Q: The target is a TonB family C-terminal domain-containing protein from Sphingomonas, possibly just one domain of it.

Target sequence: MGSLMLVALAGAAVTYSGPTPIGDPLTWISWADYPSAALNAAKEGRTEIEISVDPTGHAARCRTVTSSGVTILDQMACAAFARRGKWEPTLDMAGKPIFAIYRQRVSWRLGNGQREAAITPPDMEVEVAKLPVPAADAKVVVRQIQRSDGSQETCDVVKPSPSAALNRAAYTVGAQLTATEPIGDAAGQLVRGARWRTIEFVEKGATPPSK

Starting nanobody, numbered sequentially along the chain: QVQLVESGGGLVQPGGSLRLSCAASGSISSIYAMGWYRQAPGKQRELVAHITSGGSTNYADSVKGRFTISRDNAKNTVYLQMNSLKPEDTAVYYCNEMGRYRLGGGYIPLDIGDSWGQGTQVTVSS

Here is the predicted structure of the unmutated complex.
């Protein structure tokens, strides 16, 4: 029997977007959650999940955004985070609690659990002639408040880069993004809520990141 | 990275014409989009027109029908032909390479606006 390692969620705190977790998301899933059928068949993979977090900061709904290729691994990632996750309530511009979308990548690994950066791909990649900041700093996060039908109500920069120019450009890009999917409550009814969008700026001719 | 130099500004009377040039230090065929901008005293810089490598153009409402942007890849130059000039066109004019992002099936030019040359002054006065 090969070495069993703690499921490496090294990217769990780094690779999420959305409302602020209460506590450490690494504690919401462990190697004990590794489904026996997948463990015995030596199945591995990476799942990206999306959670609708209700206005009280609890999971209302979870879905798989990107499958690991192993259904039981995808299902367990959702179950673990939906059961154990807690978030700071998301407030709109008037201070009213609203629903919010939390996205998380979960890596299921059996060997030495190297903490690989499970980098969440950006929602939009912008190609520029030259970066005004190092590439590591060329990311901007905007927050979109969506109406229940998925249409944009507001868009604001919430995690700026050091470059004011990149922040203005990110706002312009974010203001033009339409909702890809509406936000649902526990019953699947469409609700108003917040979604975070990551916009990454890359220099012309740079190698795109691997998926 | 190509360097861009603006020229062709000057003093003209209302109703007059000028042609601005944006000369590149290298090939512009690899540049997806180029923009002309202007900044009047006490005002924010604004995008006036842009042209893509495929030849698509766009204009600010204030200059539509009076200004024409064009590119000459053989000369590595982008032009702004300004006709029917008005006093409110008085500004320093700048050119710059634009960014882009993919939306749906196509690319959208995006003003990044973080680095500027000296520009070229256009003054329209009687």
């Amino acid at each position: 029997m090969g070495s069993l390692m703690l499921v490496a969620l090294a990217g769990a705190a780094v690779t999420y977007s959305g409302p602020t977790p209460i506590g450490d998301p690494l504690t919401w899933i462990s190697w004990a959650d590794y489904p026996s059928a997948a463990l015995n068949a030596a199945k591995e993979g990476r799942t990206e999940i999306e959670i609708s977090v209700d206005p009280t900061g609890h999971a209302a709904r979870c879905r798989t955004v990107t499958s690991s290729g192993v259904t039981i691994l995808d299902q367990m990632a959702c179950a673990a985070f939906a059961r154990r996750g807690k978030w700071e309530p998301t407030l709109d511009m008037a201070g009213k609690p609203i629903f919010a979308i939390y996205r998380q990548r979960v890596s299921w690994r059996l060997g030495n659990g190297q903490r690989e950066a499970a980098i969440t791909p950006p929602d939009m990649e912008v190609e520029v002639a030259k970066l005004p900041v190092p590439a590591a700093d060329a990311k901007v996060v905007v927050r979109q408040i969506q109406r229940s039908d998925g249409s944009q109500e507001t868009c604001d920069v919430v995690k700026p880069s050091p470059s004011a120019a990149l922040n203005r450009a990110a706002y312009t890009v974010g203001a033009q993004l339409t909702a890809t999917e509406p936000i649902g409550d526990a019953a699947g009814q469409l609700v108003r809520g917040a979604r975070w969008r990551t916009i990454e700026f890359v220099e012309k001719g740079a190698t795109p990141p691997s998926k | 990275q190509v360097q861009l130099v603006e020229s062709g500004g000057g003093l003209v009377q209302p109703g007059g014409s000028l042609r601005l040039s944006c000369a590149a230090s290298g090939s512009i065929s690899s540049i997806y989009a180029m923009g002309w901008y202007r900044q009047a005293p006490g005002k924010q810089r604004e995008l006036v027109a842009h042209i893509t490598s495929g030849g698509s153009t766009n204009y600010a409402d204030s200059v539509k029908g009076r200004f024409t942007i064009s590119r000459d890849n053989a000369k590595n130059t982008v032009y702004l032909q300004m006709n029917s000039l008005k006093p409110e066109d008085t500004a320093v004019y700048y050119c710059n390479e634009m960014g882009r992002y993919r939306l749906g099936g196509g690319y959208i030019p995006l003003d990044i606006g973080d680095s500027w040359g000296q520009g070229t002054q256009v003054t329209v006065s009687s």

A: All structures and binding effects here come from computation rather than measurement.

Q: What does R100K/L110A/G113A do?

A: It is predicted to destabilize the complex greatly. In the parent sequence, CDR3's Arg100 pairs with target Glu127 through a salt bridge and a backbone hydrogen bond, while Leu110 rests against target Val126, Ala169, Thr172 and Val173. Alanine would cover less of that patch, but the variant cannot be placed reliably, so the cause is uncertain.

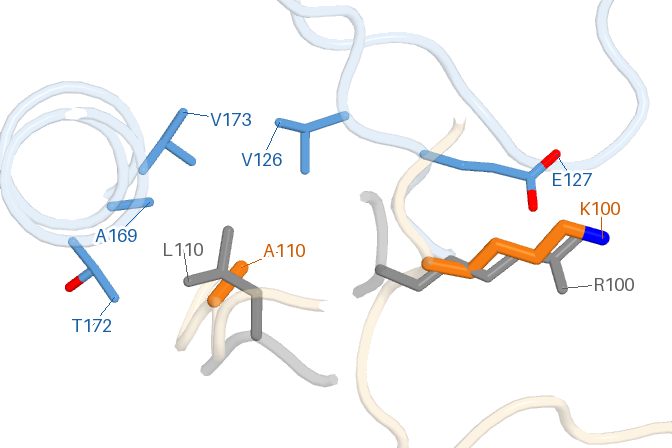
R100K and L110A near target Val126, Glu127 and Val173, with old side chains gray, new ones orange and target residues blue. These views use one predicted model apiece and draw its polar contacts as dashes; the discussion ignores those that don't recur across predictions.

Q: And S30T/I112L/G113S?

A: This design is expected to be a much weaker binder. The parent's Ile112 sits against target Val128, and leucine's different branching may fit poorly there. Without a dependable structure, no single edit can be blamed.

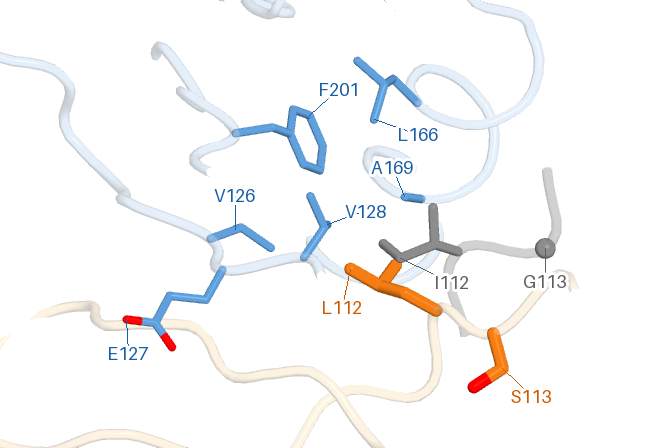
I112L and G113S near target Val128, Leu166 and Phe201.

Q: How does E97L/D111K fare?

A: Strong destabilization is predicted. Leucine cannot keep binder Glu97's salt bridge with target Lys204, and D111K reverses a charge near target Ala169. Either could matter; the binding geometry is unresolved.

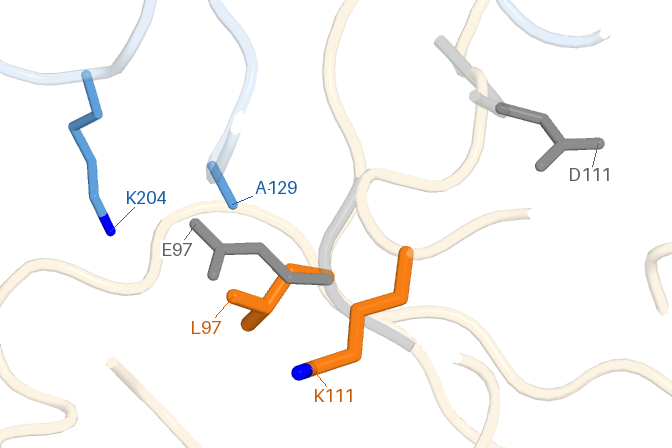
E97L and D111K laid onto the earlier pose, with target Ala129 and Lys204.

Q: What about I112V?

A: It is predicted to stabilize the complex and enters the parent sequence. Valine keeps isoleucine's contact with target Val128 using one carbon fewer. The contacts do not explain the gain, though the smaller branched side chain may fit more comfortably.

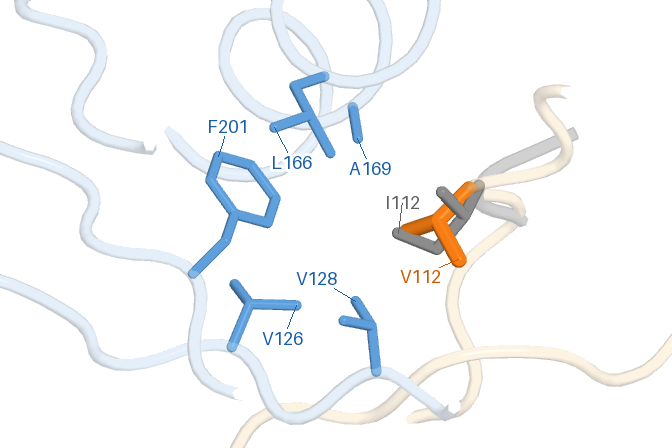
I112V among target Val126, Val128, Leu166 and Phe201.

Q: What follows from D111E?

A: A much weaker binder is expected. Aspartate and glutamate carry the same charge and both only graze target Ala169, so the contacts leave this drop unexplained.

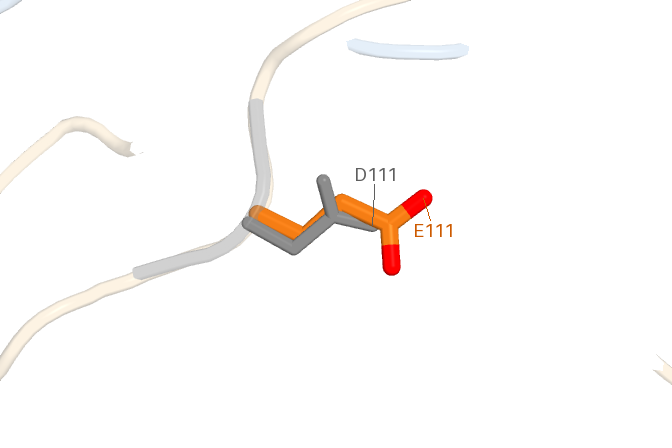
D111E, with no target residue close enough to draw.

Q: And S30D/Y32R, in CDR1?

A: The pair is predicted to destabilize the complex substantially. The parent's Ser30 makes a backbone hydrogen bond to target Lys204, while Tyr32 has no consistent partner. Two new charges may disturb this loop, but the variant's placement is too uncertain to tell.

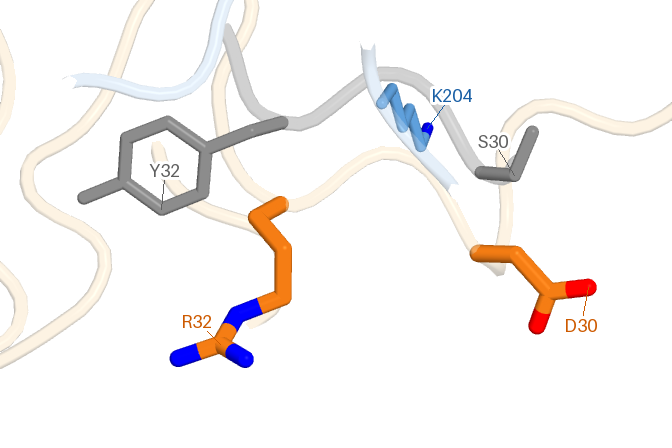
S30D and Y32R beside target Lys204.

Q: How does G99S/R100K compare?

A: It is expected to bind far more weakly, and its position on the target is unclear. Serine adds bulk where binder Gly99 brushes target Glu127 and Val128. Lysine keeps the charge at binder position 100, but lacks the flat guanidinium group that suits pairing with Glu127.

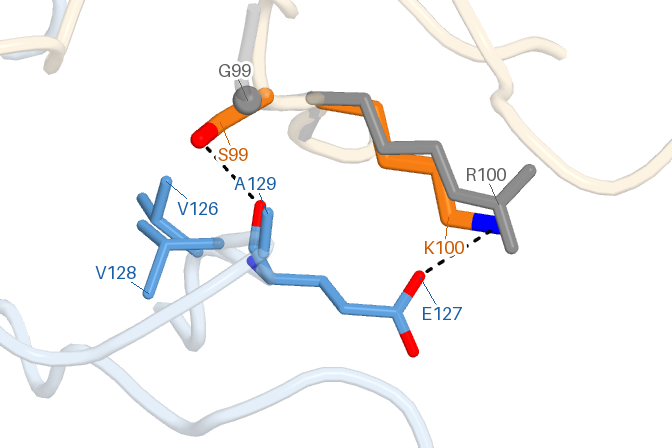
R100K and G99S near target Glu127 and Val128.

Q: What does L110V/G113S do?

A: This design is expected to be a stronger binder and becomes the parent sequence. Binder Val110 gives up target Val126 but keeps Ala169, Thr172 and Val173. Ser113 gains a backbone hydrogen bond to target Arg168, which glycine only skimmed, while binder Glu97 loses its salt bridge with Lys204. The loop may sit better against the helix, although neither edit is isolated, and G113S also appears in an earlier losing design.

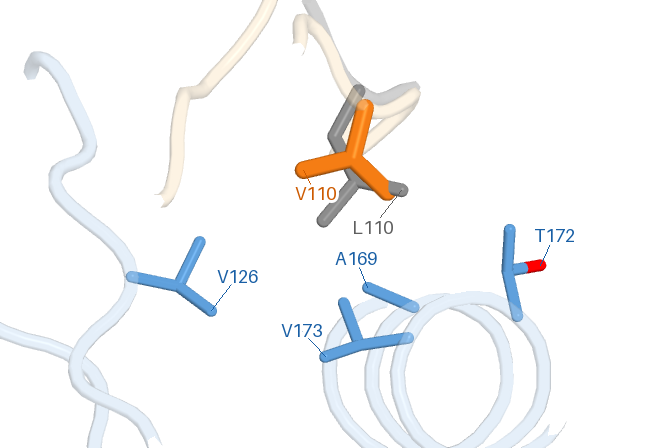
L110V against target Val126, Ala169, Thr172 and Val173.

Q: What about Y32N/Y101K/S113K?

A: A large loss of stability is predicted, with a shifted pose. Binder Tyr101 covers target Met124, Val126 and Val173; lysine keeps only Met124 and hydrogen-bonds to Gln176. Lys113 loses the bond to target Arg168, and Asn32 makes only glancing contacts.

Binder Arg102 gains a salt bridge and backbone bond with target Glu125, but Val110, Val112 and Asp114 let go of target Thr172, Val128 and Pro132, respectively. The new polar contacts apparently cannot repay the lost packing.

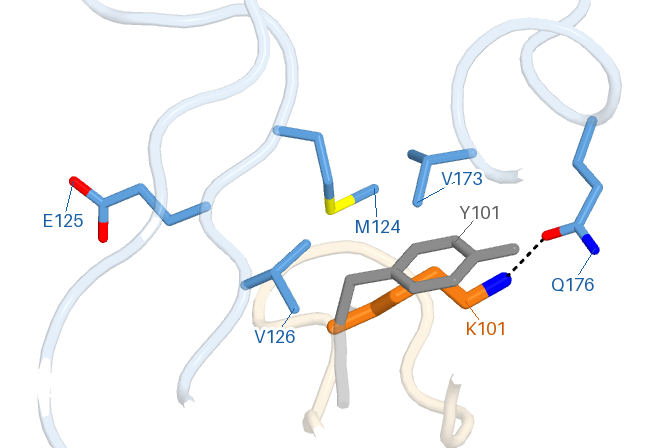
Y101K near target Met124, Val126, Val173 and Gln176.

Q: And Y101N/V110L/V112I?

A: Binding is expected to be much weaker, with no trustworthy pose. Two edits restore starting residues, undoing changes from improved designs. Asparagine is also probably too small and polar to replace binder Tyr101 on its hydrophobic patch.

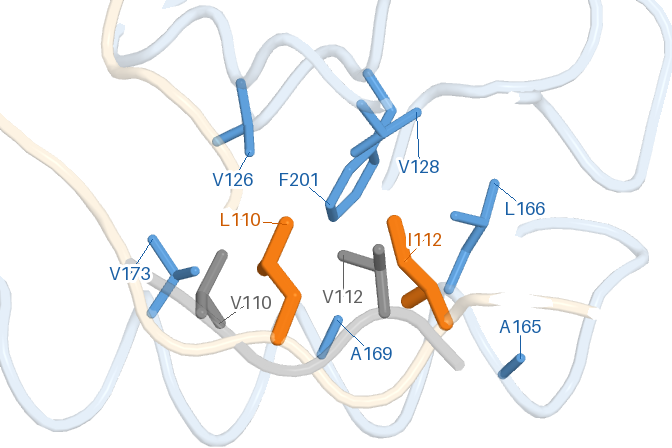
V110L and V112I near target Val126, Val128, Ala169 and Val173.

Q: How does R100L/D114T fare?

A: It is predicted to destabilize the complex severely. Leucine cannot form a salt bridge with target Glu127, and threonine replaces the aspartate lying against target Pro132. The missing charge pair is a plausible cause, though the variant's contacts are unresolved.

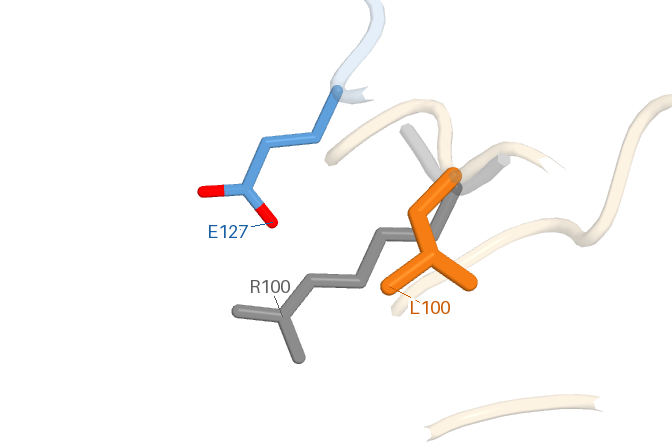
R100L beside target Glu127.

Q: What comes of V110W/D114L?

A: A far weaker binder is expected, with no settled placement. Tryptophan may be too bulky where binder Val110 meets the helix at target Ala169, Thr172 and Val173. Leucine also removes binder Asp114's charge, so the blame cannot be divided.

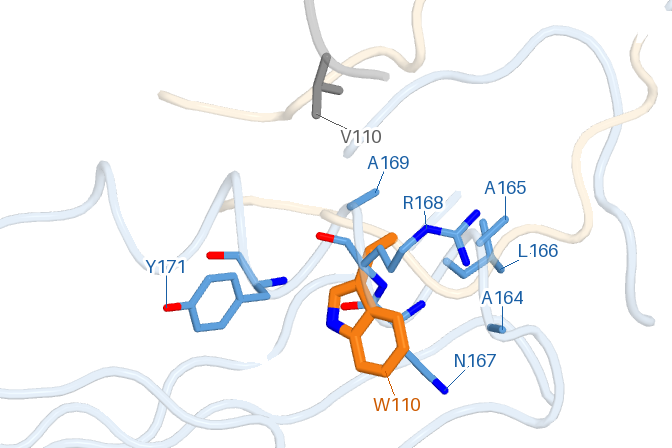
V110W laid onto the earlier pose, near target Ala165, Arg168 and Ala169.

Q: And I31F/P109F/D111E?

A: Together they are predicted to stabilize the complex, and all join the parent sequence. Binder Phe31 lies against target Ala129, whereas isoleucine only brushed Lys204. Like the proline before it, Phe109 has no lasting contact. Binder Glu111 forms a salt bridge with target Arg168, as does Asp114, which leaves Pro132.

D111E alone was predicted to be strongly unfavorable in an earlier parent, so glutamate's longer reach seems useful only in the right surroundings.

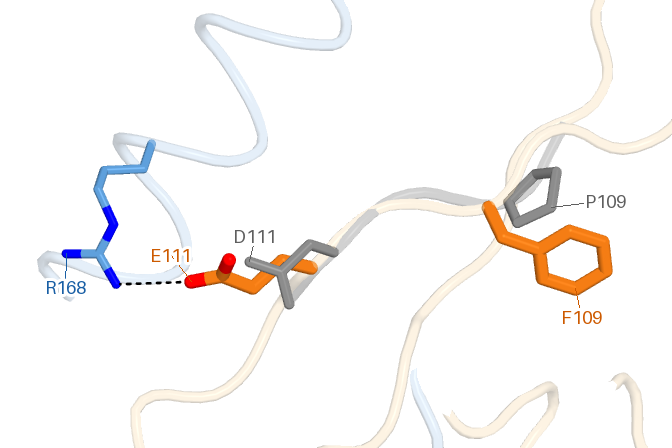
D111E and P109F, with target Arg168.

Q: What does V112A do?

A: It is expected to give a weaker binder. Valine nestles against target Val128, while alanine makes only light contact with Val128, Ala165, Leu166 and Ala169. Given the earlier gain from I112V, this suggests a pocket that alanine underfills and isoleucine crowds.

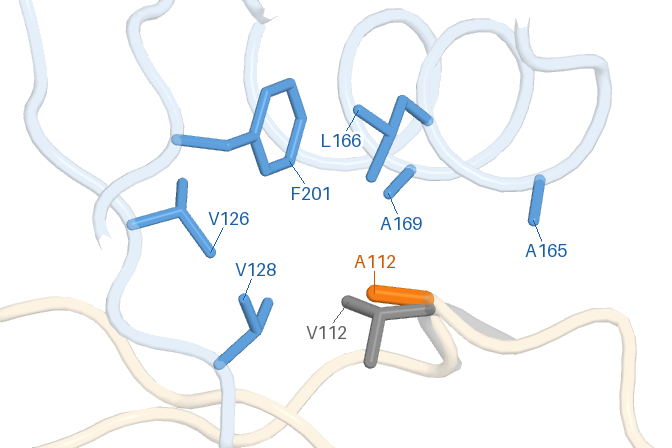
V112A among target Val128, Ala165, Leu166 and Ala169.

Q: What about R100Y/V112P?

A: The complex is predicted to be far less stable, and its arrangement is uncertain. Tyrosine offers target Glu127 no positive charge, while proline may distort the binder's backbone beside target Val128.

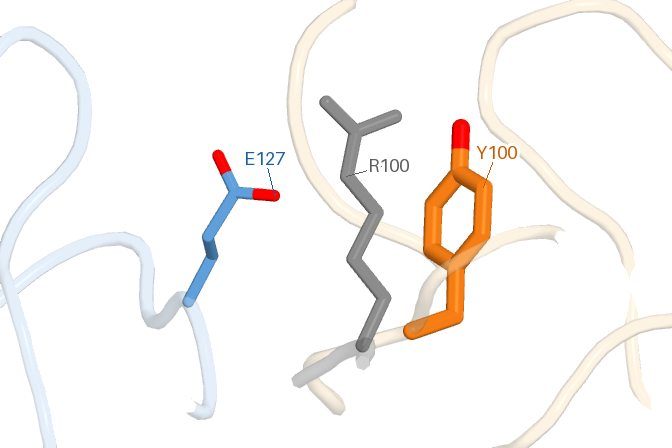
R100Y laid onto the earlier pose, beside target Glu127.

Q: And Y101D/I108V?

A: Much weaker binding is expected. Binder Ile108 has no regular target partner, so suspicion falls on swapping Tyr101's ring for a charge against target Met124, Val126 and Val173. No reliable structure confirms that inference.

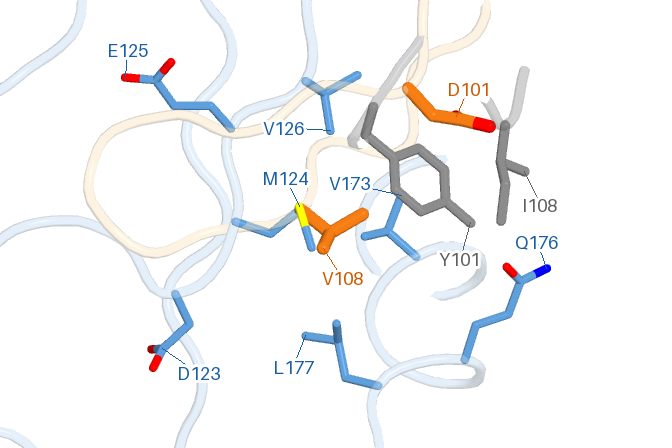
Y101D and I108V laid onto the earlier pose, near target Met124, Val126 and Val173.

Q: How does R100D/Y107F compare?

A: It is predicted to destabilize the complex sharply, leaving the pose in doubt. Aspartate at binder position 100 would face target Glu127 with a like charge. That seems more disruptive than removing the hydroxyl from binder Tyr107, which only skims Glu127, but the edits are not separated.

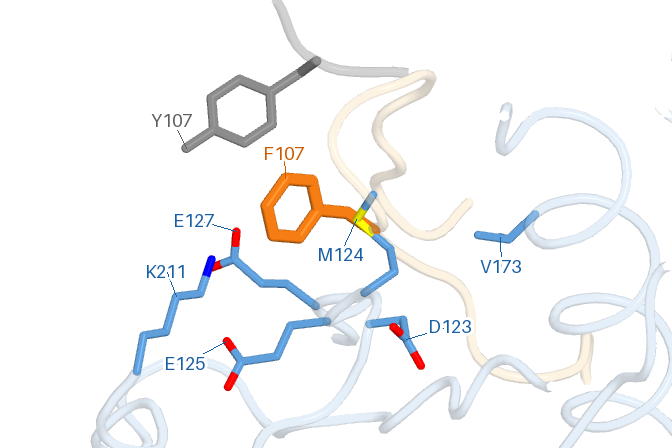
Y107F laid onto the earlier pose, near target Met124, Glu125 and Glu127.

Q: Which design is best overall?

A: The one carrying I31F/P109F/L110V/D111E/I112V/G113S. It is expected to be a much stronger binder than the starting nanobody, and its interface is confidently modelled.

Its sequence is: QVQLVESGGGLVQPGGSLRLSCAASGSISSFYAMGWYRQAPGKQRELVAHITSGGSTNYADSVKGRFTISRDNAKNTVYLQMNSLKPEDTAVYYCNEMGRYRLGGGYIFVEVSDSWGQGTQVTVSS

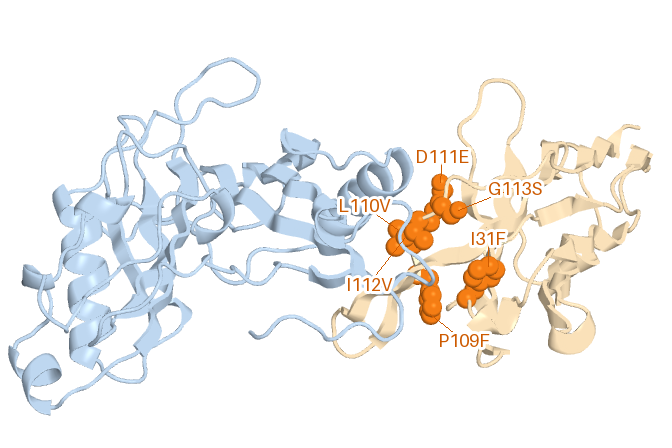
The final complex, with the target pale blue, the binder pale orange and side chains that differ from the start as orange spheres.

Q: What does this target want from a binder?

A: The predictions favor a CDR3 that spans the target's strand at Met124 to Val128 and the neighboring helix. Binder Arg100 pairs with target Glu127, and aromatic Tyr101 covers Met124, Val126 and Val173. Every design replacing either fares much worse, though always with other edits present.

Compact, branched valines suit binder position 110, against target Ala169 and Thr172, and position 112, against Val128. Acidic side chains at binder positions 111 and 114 engage target Arg168, although glutamate at 111 is favored only in combination. In CDR1, Ser30's backbone bonds to target Lys204, Phe31 covers Ala129, and Tyr32 hydrogen-bonds to Glu127 while lying against Val128 and Lys204.

The predictions argue against losing arginine at binder position 100, placing small polar or charged residues at 101, adding great bulk at 110, or shrinking 112 to alanine.